# Designing a minibinder against phosphoribosyl-ATP diphosphatase

Our target was phosphoribosyl-ATP diphosphatase: MTNFEKVGLFMKTFGQEVKTSTGLSTDKINSLRISLINEELEELKKAISENNIVEVADALTDILYVVYGAGHAFGIDLDKCFKEVQDSNMSKLGEDGKPIYNEHGKVMKGPKYFKPDLSKFLK

We started from this minibinder: MGFFDIFRGDPLAEPQFRLFMRFLRRGLRRLARAGNTDPLDLAAVLRSALRLTKAEAKTEEALVNVDVFLQYMSWKVTKRIRRAAR

Folding the sequences together gives this model.
């Protein structure tokens, strides 16, 4: 099971809706999902300010958890979306799998570059 | 923005939240007295609190409120238990 799927299992286990179709929820649920992410982000800021690396790792992991939770709450397959974005990012490389640089040292888009299309994973 | 900003008024004043927390606290105290940290038994307590609170919900707004409380509290309670184990 992927981390996204594990979060889906958590939500089902605790009686939360895991949507099978893509769409925003009620205003209150949409706001809840935003607030869960904001709360974990604030904990990350606090952990960094206290120079507490264990709490930084915990906060980062909780951010992943509530972001995946929002994906399930909105019926967005974040595994497929992440793969599309990752493949697009890596498509900037040349045929040899290495960055292409112009004469000024700037990374250029390779010949296989493509823009991510997330709409094909939304149902 | 925080959880309490989701509601127009104080969410602790909402009848559905008070009722949900009453059932939830009762179930959690029973697990704690038994020393039970099984995630499945925790899930059963949360689902029971949801079911009992939904049985009293008479409006669509009340049902949405119960759903919000469930999602928030299941995360916060689970997180609290993990942190207490460290």
């Amino acid at each position: 099971m992927t981390n996204f799927e594990k979060v889906g299992l958590f939500m089902k286990t605790f009686g939360q809706e895991v949507k099978t179709s893509t769409g925003l929820s009620t205003d209150k649920i949409n706001s809840l999902r935003i607030s869960l992410i904001n709360e974990e982000l604030e904990e990350l800021k606090k952990a960094i300010s206290e120079n507490n690396i264990v709490e930084v790792a915990d906060a980062l992991t909780d951010i992943l958890y509530v972001v995946y939770g929002a994906g399930h709450a909105f019926g967005i397959d974040l595994d497929k979306c992440f793969k599309e974005v990752q493949d697009s990012n890596m498509s900037k490389l040349g045929e040899d799998g290495k960055p292409i640089y112009n004469e000024h040292g700037k990374v250029m888009k390779g010949p296989k570059y493509f823009k991510p299309d997330l709409s094909k994973f939304l149902k | 923005m925080g959880f309490f900003d989701i509601f127009r008024g104080d969410p602790l004043a909402e009848p559905q939240f008070r009722l949900f927390m009453r059932f939830l606290r009762r179930g959690l105290r029973r697990l704690a007295r038994a020393g039970n940290t099984d995630p499945l038994d925790l899930a059963a307590v949360l689902r029971s609190a949801l079911r009992l609170t939904k049985a009293e919900a008479k409006t669509e707004e009340a049902l949405v409120n119960v759903d919000v409380f469930l999602q928030y509290m299941s995360w916060k309670v689970t997180k609290r238990i993990r942190r207490a184990a460290r």

Every structure and binding outcome here was computed rather than measured.

## Helix 2 and the target's acidic patch

We began with Leu12Arg, in binder helix 2, and our calculations indicated that it strongly favored complex formation. Neither leucine nor arginine made lasting contact with the target. Elsewhere, binder Lys79 settled against target Glu40 and binder Asp67 eased away from target Ile29, but these shifts hardly explained so large a gain. This design became the current lead.

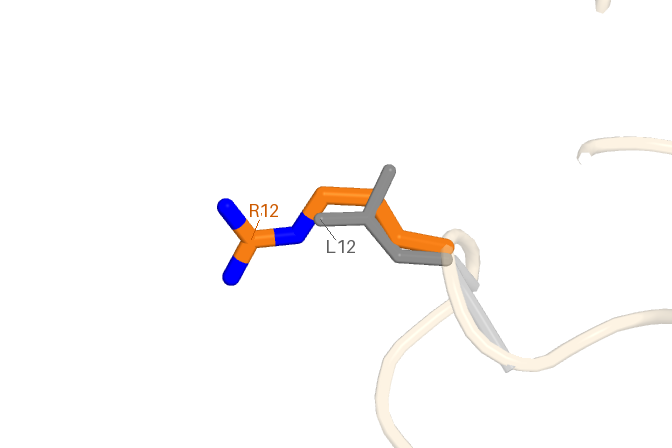
Leu12Arg, with the old side chain gray and the new one orange; target residues, blue in close-ups, are too distant to appear here. The close-ups each come from a single predicted structure, whose polar contacts are dashed; some don't hold up in repeat predictions, and the text doesn't count them.

Computationally, the binder carrying Ile6Leu in helix 1 and Trp75Arg in helix 4 bound unfavorably compared with the current lead. Tryptophan had hydrogen-bonded to target Glu40 and rested against Asp62, Tyr65 and Val66. Arginine formed salt bridges with both acids but lost target Tyr65, while the new leucine lost target Lys28. Charge pairing may have been a poor substitute for a broad ring, though either replacement could have been responsible.

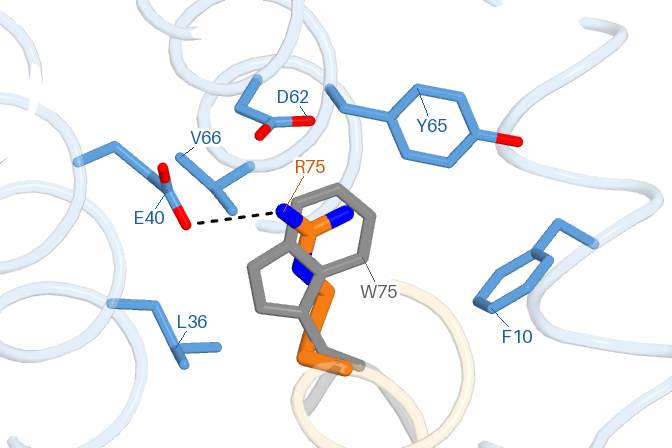
Trp75Arg among target Glu40, Asp62, Tyr65 and Val66.

## Around target Leu32 and Phe14

Next came Ala43Leu in helix 3 with Tyr72Trp in helix 4: a probable large impairment. Position 43 kept target Phe14 but lost Thr13, and position 72 kept target Leu32 but lost Leu36. Both side chains had grown yet reached less of the target, suggesting a poorer fit.

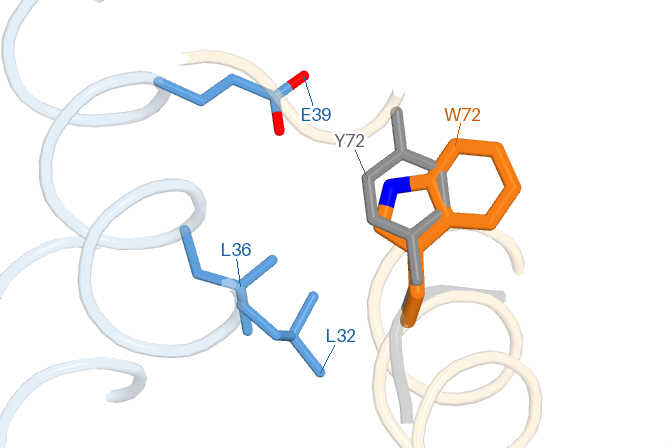
Tyr72Trp beside target Leu32, Leu36 and Glu39.

Tyr72Arg, on its own, seemed to diminish predicted affinity. Arginine gave up the ring's contacts with target Leu32 and Leu36 for a salt bridge to Glu39. An exposed ion pair competes with water, and this one probably could not repay the lost hydrophobic packing.

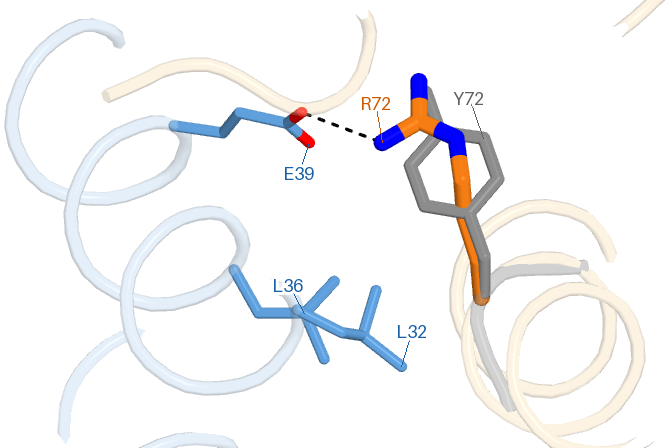
Tyr72Arg with target Leu32, Leu36 and Glu39.

Our calculations indicated that Phe3Ile in helix 1, together with Leu42Glu in helix 3, strongly disfavored complex formation. Phenylalanine had leaned on target Leu32, whereas isoleucine only grazed Ser35. Glutamate abandoned the contact leucine had made with target Phe14. Two hydrophobic contacts disappeared at once, so we could not divide the cost between them.

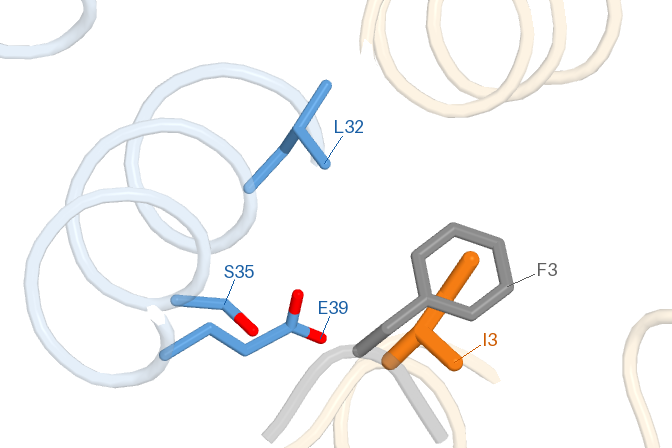
Phe3Ile near target Leu32, Ser35 and Glu39.

With Ser74Ile alone, in helix 4, the modelled binder bound far less favorably than the current lead. Both side chains touched target Phe14, but binder Ala43 now lost target Thr13, and binder Arg47 lost target Gly15. The branched isoleucine may have nudged helix 3 out of place, outweighing new contacts along helix 4.

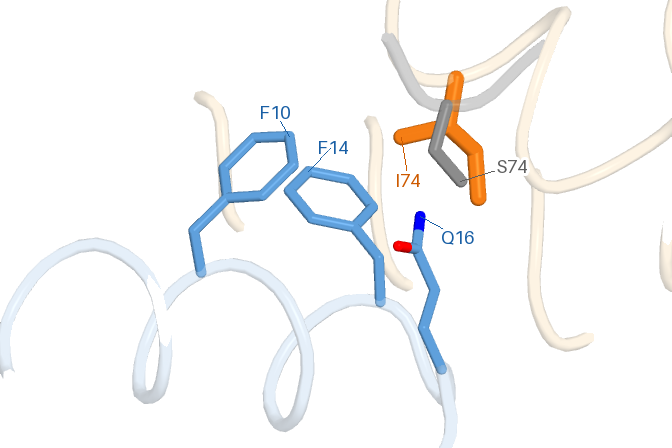
Ser74Ile beside target Phe10, Phe14 and Gln16.

Then came Val68Asp, Tyr72Leu and Ser74Leu, all in helix 4: a probable severe impairment. The calculation could not place this binder reliably, so we had no new contacts to read. Valine had nestled among target Lys28, Ile29 and Leu32, where burying a carboxylate would plausibly be costly, but that remained conjecture.

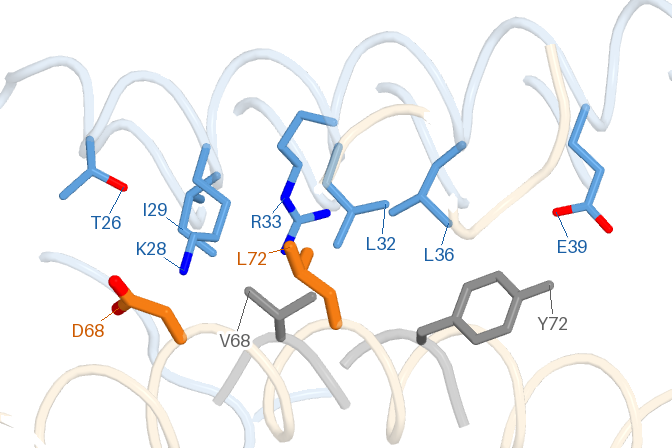
Tyr72Leu and Val68Asp, with target residues including Lys28, Ile29, Leu32 and Leu36.

Ala43Gly seemed to diminish predicted affinity sharply. Alanine's methyl group had fitted against target Thr13 and Phe14, which glycine scarcely reached. Glycine also tends to destabilize helices, so removing a single carbon may have cost both packing and rigidity.

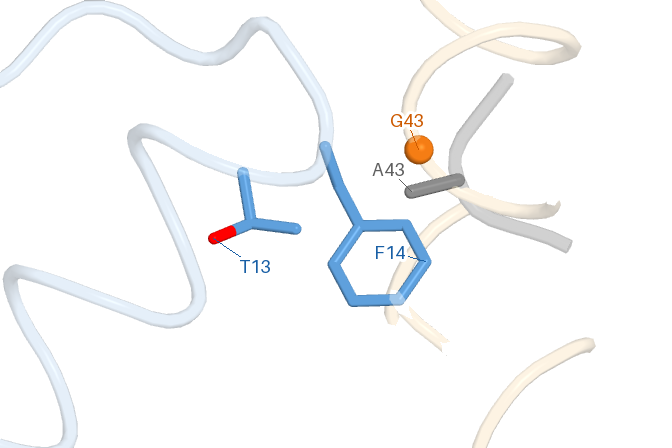
Ala43Gly facing target Thr13 and Phe14.

Our calculations indicated that Ala43Leu, joined by Asp67Ile and Arg83Gly in helix 4, strongly disfavored complex formation. Position 67 only skimmed target Ile29 either way, while glycine erased salt bridges to target Glu55 and Asp58. As in the earlier Ala43Leu round, position 43 lost target Thr13, binder Leu42 lost target Phe14, and binder Arg47 lost target Gly15. The repetition suggested crowding, although leucine was not tested alone.

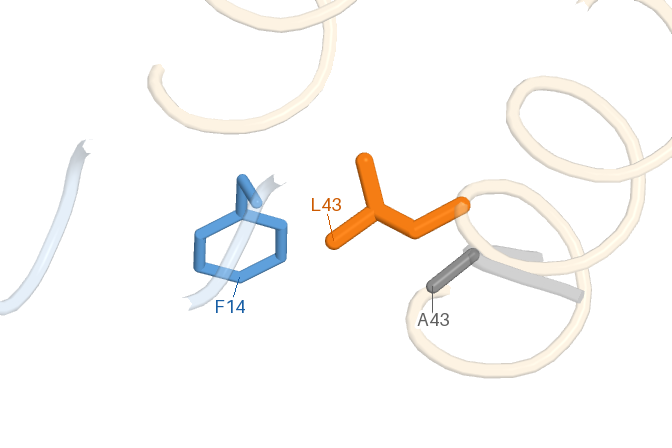
Ala43Leu beside target Phe14, with the old binder laid onto the new pose.

## The start of helix 4 and target Thr26

Computationally, the binder carrying Val64Ala and Tyr72Phe bound much less favorably than the current lead, which still held only Leu12Arg. Alanine fell short of target Thr26 and Lys28, both of which valine had touched. Phenylalanine retained target Leu32 but not Leu36, and we could not separate the two effects.

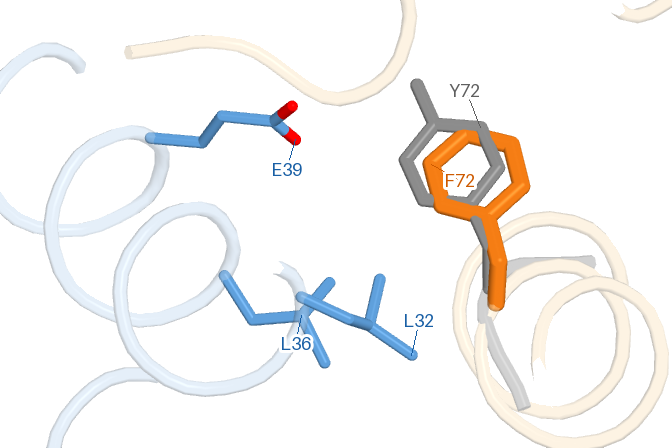
Tyr72Phe with target Leu32, Leu36 and Glu39.

The next round brought Ala62Glu in helix 4: a probable impairment. Neither residue engaged the target consistently, so the contacts offered no explanation.

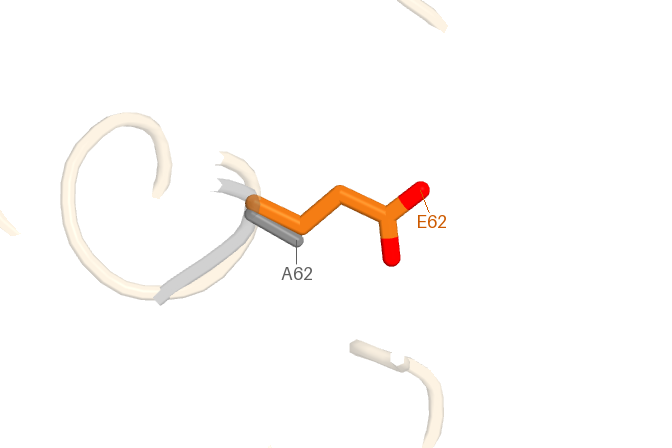
Ala62Glu, with no target residue near enough to draw.

Ile6Leu with Val64Glu seemed to lower predicted affinity. Glutamate preserved valine's contacts with target Thr26 and Lys28 and added a hydrogen bond to that threonine. However, binder positions 6 and 7 both let go of target Lys28, just as in the earlier Ile6Leu round. That hinted at a role for isoleucine's shape without isolating it.

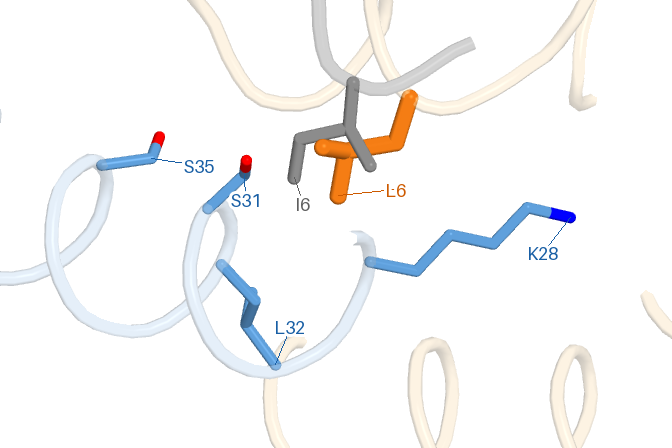
Ile6Leu beside target Lys28, Ser31, Leu32 and Ser35.

Our calculations indicated that Gln16Leu and Arg26Pro in helix 2, combined with Val64Asn, favored complex formation. The helix 2 positions had no stable target contact before or after, and asparagine surrendered valine's hold on target Thr26 and Lys28. Binder Asp10 gained a salt bridge to that lysine, while binder Tyr72 slipped off target Leu36. The bridge may have helped, but no single replacement could take the credit. All three joined the current lead.

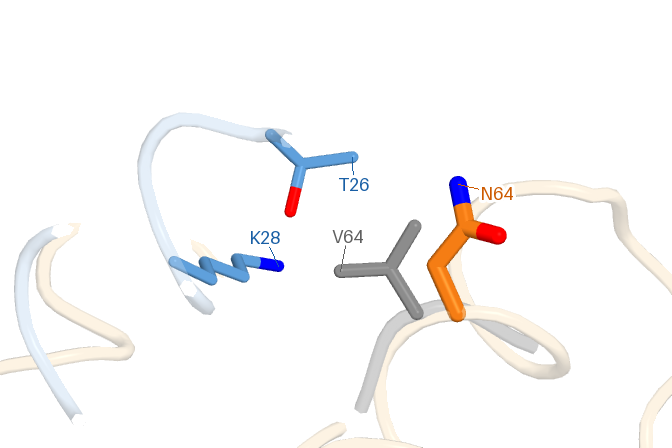
Val64Asn near target Thr26 and Lys28.

## Helix 4 from the target's Gln16 loop to Leu36

Computationally, the binder carrying Leu42Ser, Ser74Ala and, at its tail, Arg86Leu bound far less favorably than the current lead. Alanine still touched target Phe14, but position 42 lost that ring, and the tail lost its salt bridges to target Glu55 and Asp58. Binder helix 1 also shed contacts, so the damage may have had several sources.

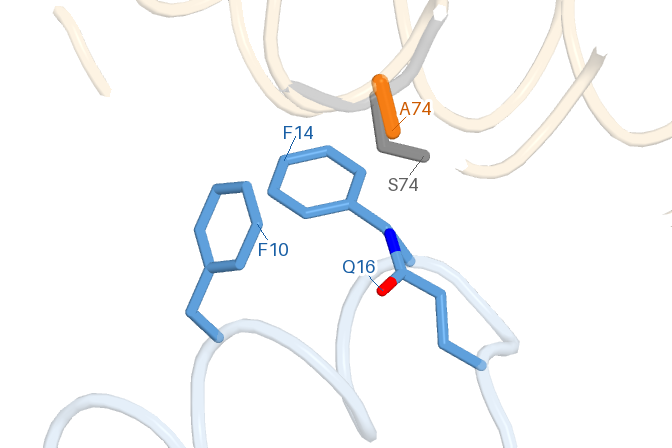
Ser74Ala with target Phe10, Phe14 and Gln16.

Then we had Glu60Pro and Leu70His, both in helix 4: a probable improvement. Leucine had rested on target Gly15, whereas histidine hydrogen-bonded to the backbone of target Phe14. Binder Asn64 also gained a hydrogen bond to target Thr26. Position 60 stayed out of steady contact, though proline can suit the beginning of a helix. We carried both replacements forward without knowing their separate contributions.

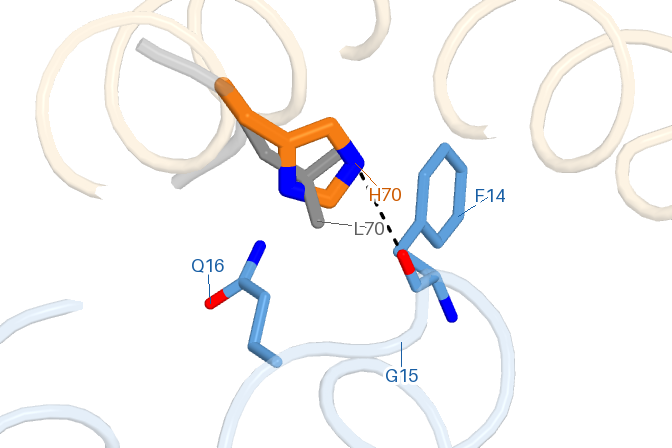
Leu70His beside target Phe14, Gly15 and Gln16.

Gly2Thr near the binder's amino terminus, with Val68Met and Lys76His in helix 4, seemed to diminish predicted affinity. Position 2 merely brushed target Ser35 either way. Methionine kept target Lys28 but lost Ile29 and Leu32, and histidine reduced a salt bridge with target Glu39 to a hydrogen bond. Either loss could have mattered.

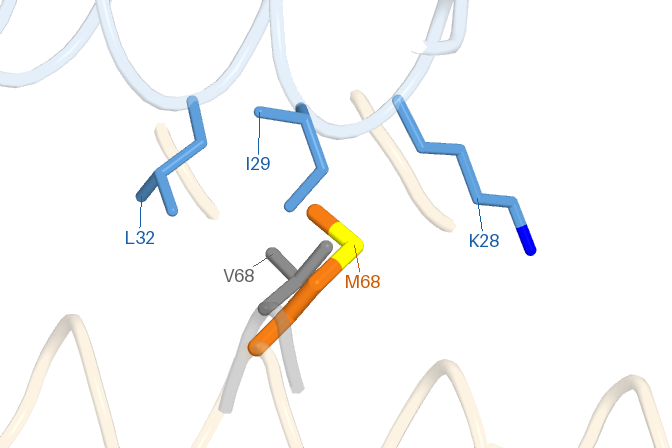
Val68Met with target Lys28, Ile29 and Leu32.

Our calculations indicated that Leu46Lys in helix 3 and Gln71Met in helix 4 together strongly disfavored complex formation. Lysine still lay against target Phe14 but brought a charge into a hydrophobic cluster. Methionine kept target Gln16 and Leu32 and added Ile29, yet lost glutamine's hydrogen bond to target Arg33. Each site may have received the less suitable polarity.

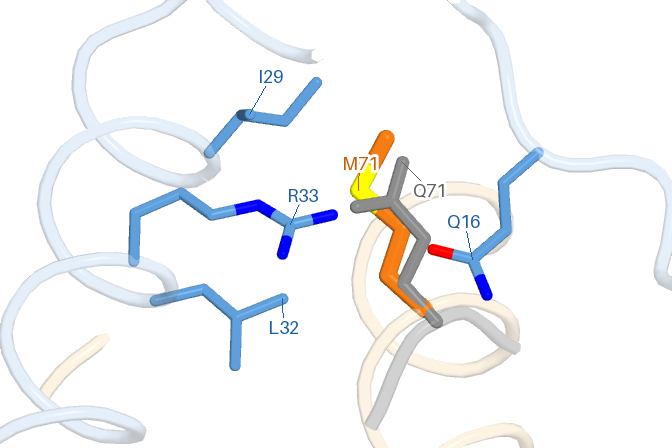
Gln71Met among target Gln16, Ile29 and Leu32.

With His70Phe alone, the modelled binder bound unfavorably compared with the current lead. Phenylalanine spread across target Phe14, Gly15 and Gln16 but could not make histidine's backbone hydrogen bond. This suggested that a polar partner was worth more here than extra packing.

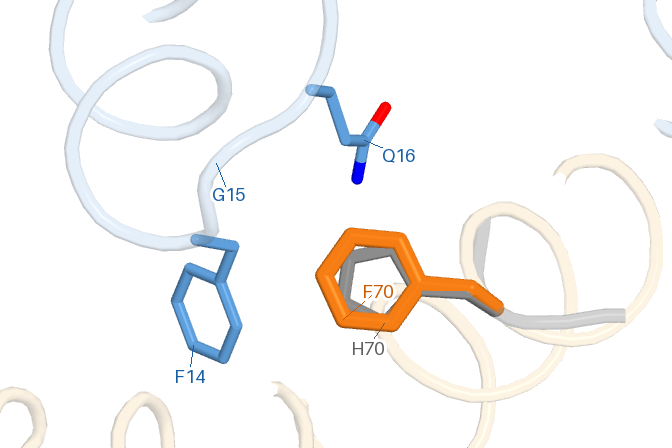
His70Phe beside target Phe14, Gly15 and Gln16.

Next was Tyr72Ile: a probable impairment. Isoleucine held target Leu32 but missed Leu36. Binder Phe3 picked up target Ser35, Leu36 and Glu39, apparently without making up for the missing tyrosine.

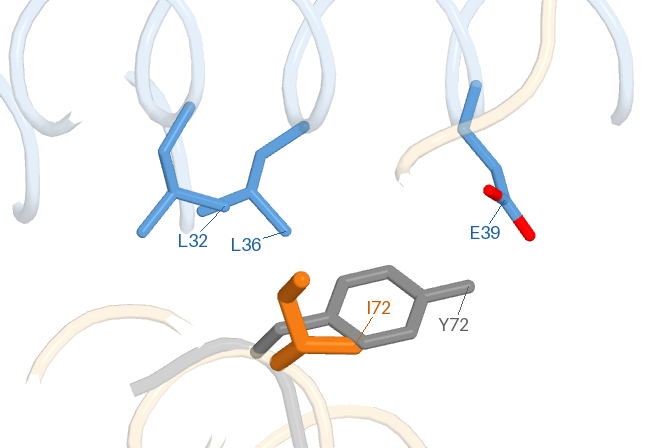
Tyr72Ile with target Leu32, Leu36 and Glu39.

## The whole interface

The best design carried Leu12Arg, Gln16Leu, Arg26Pro, Glu60Pro, Val64Asn and Leu70His. It was predicted to bind far better than the starting design, with a confidently modelled interface.

Its sequence was: MGFFDIFRGDPRAEPLFRLFMRFLRPGLRRLARAGNTDPLDLAAVLRSALRLTKAEAKTPEALNNVDVFHQYMSWKVTKRIRRAAR

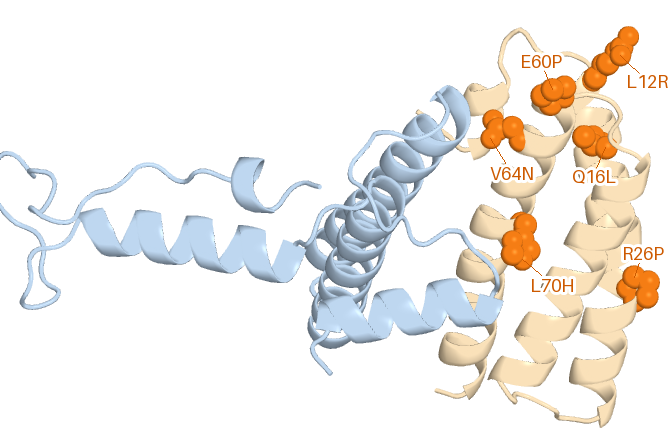
The final complex, with the target pale blue, the binder pale orange and side chains that differ from the start as orange spheres.

So what did this target want? Around target Phe14, the predictions favored hydrophobic leucines at binder positions 42 and 46, a small Ala43 and Ser74, and a hydrogen-bonding His70. Along the target helix from Lys28 to Leu36, they favored keeping the binder's nonpolar Phe3, Ile6 and Val68, its aromatic Tyr72, and a polar Gln71 facing target Arg33. At the acidic patch, they favored the broad ring of binder Trp75, accompanied by positive charges at 76, 79, 82, 83 and 86. Single replacements supported the choices at 43, 70, 72 and 74; the others rested on combined replacements or modelled contacts alone.

The predictions argued against glycine at binder position 43, bulk at 74 and probably at 43, and trading established packing for charge or a hydrogen bond for hydrophobic surface. They also favored looking beyond the interface, since the one large gain came from an arginine with no lasting target contact.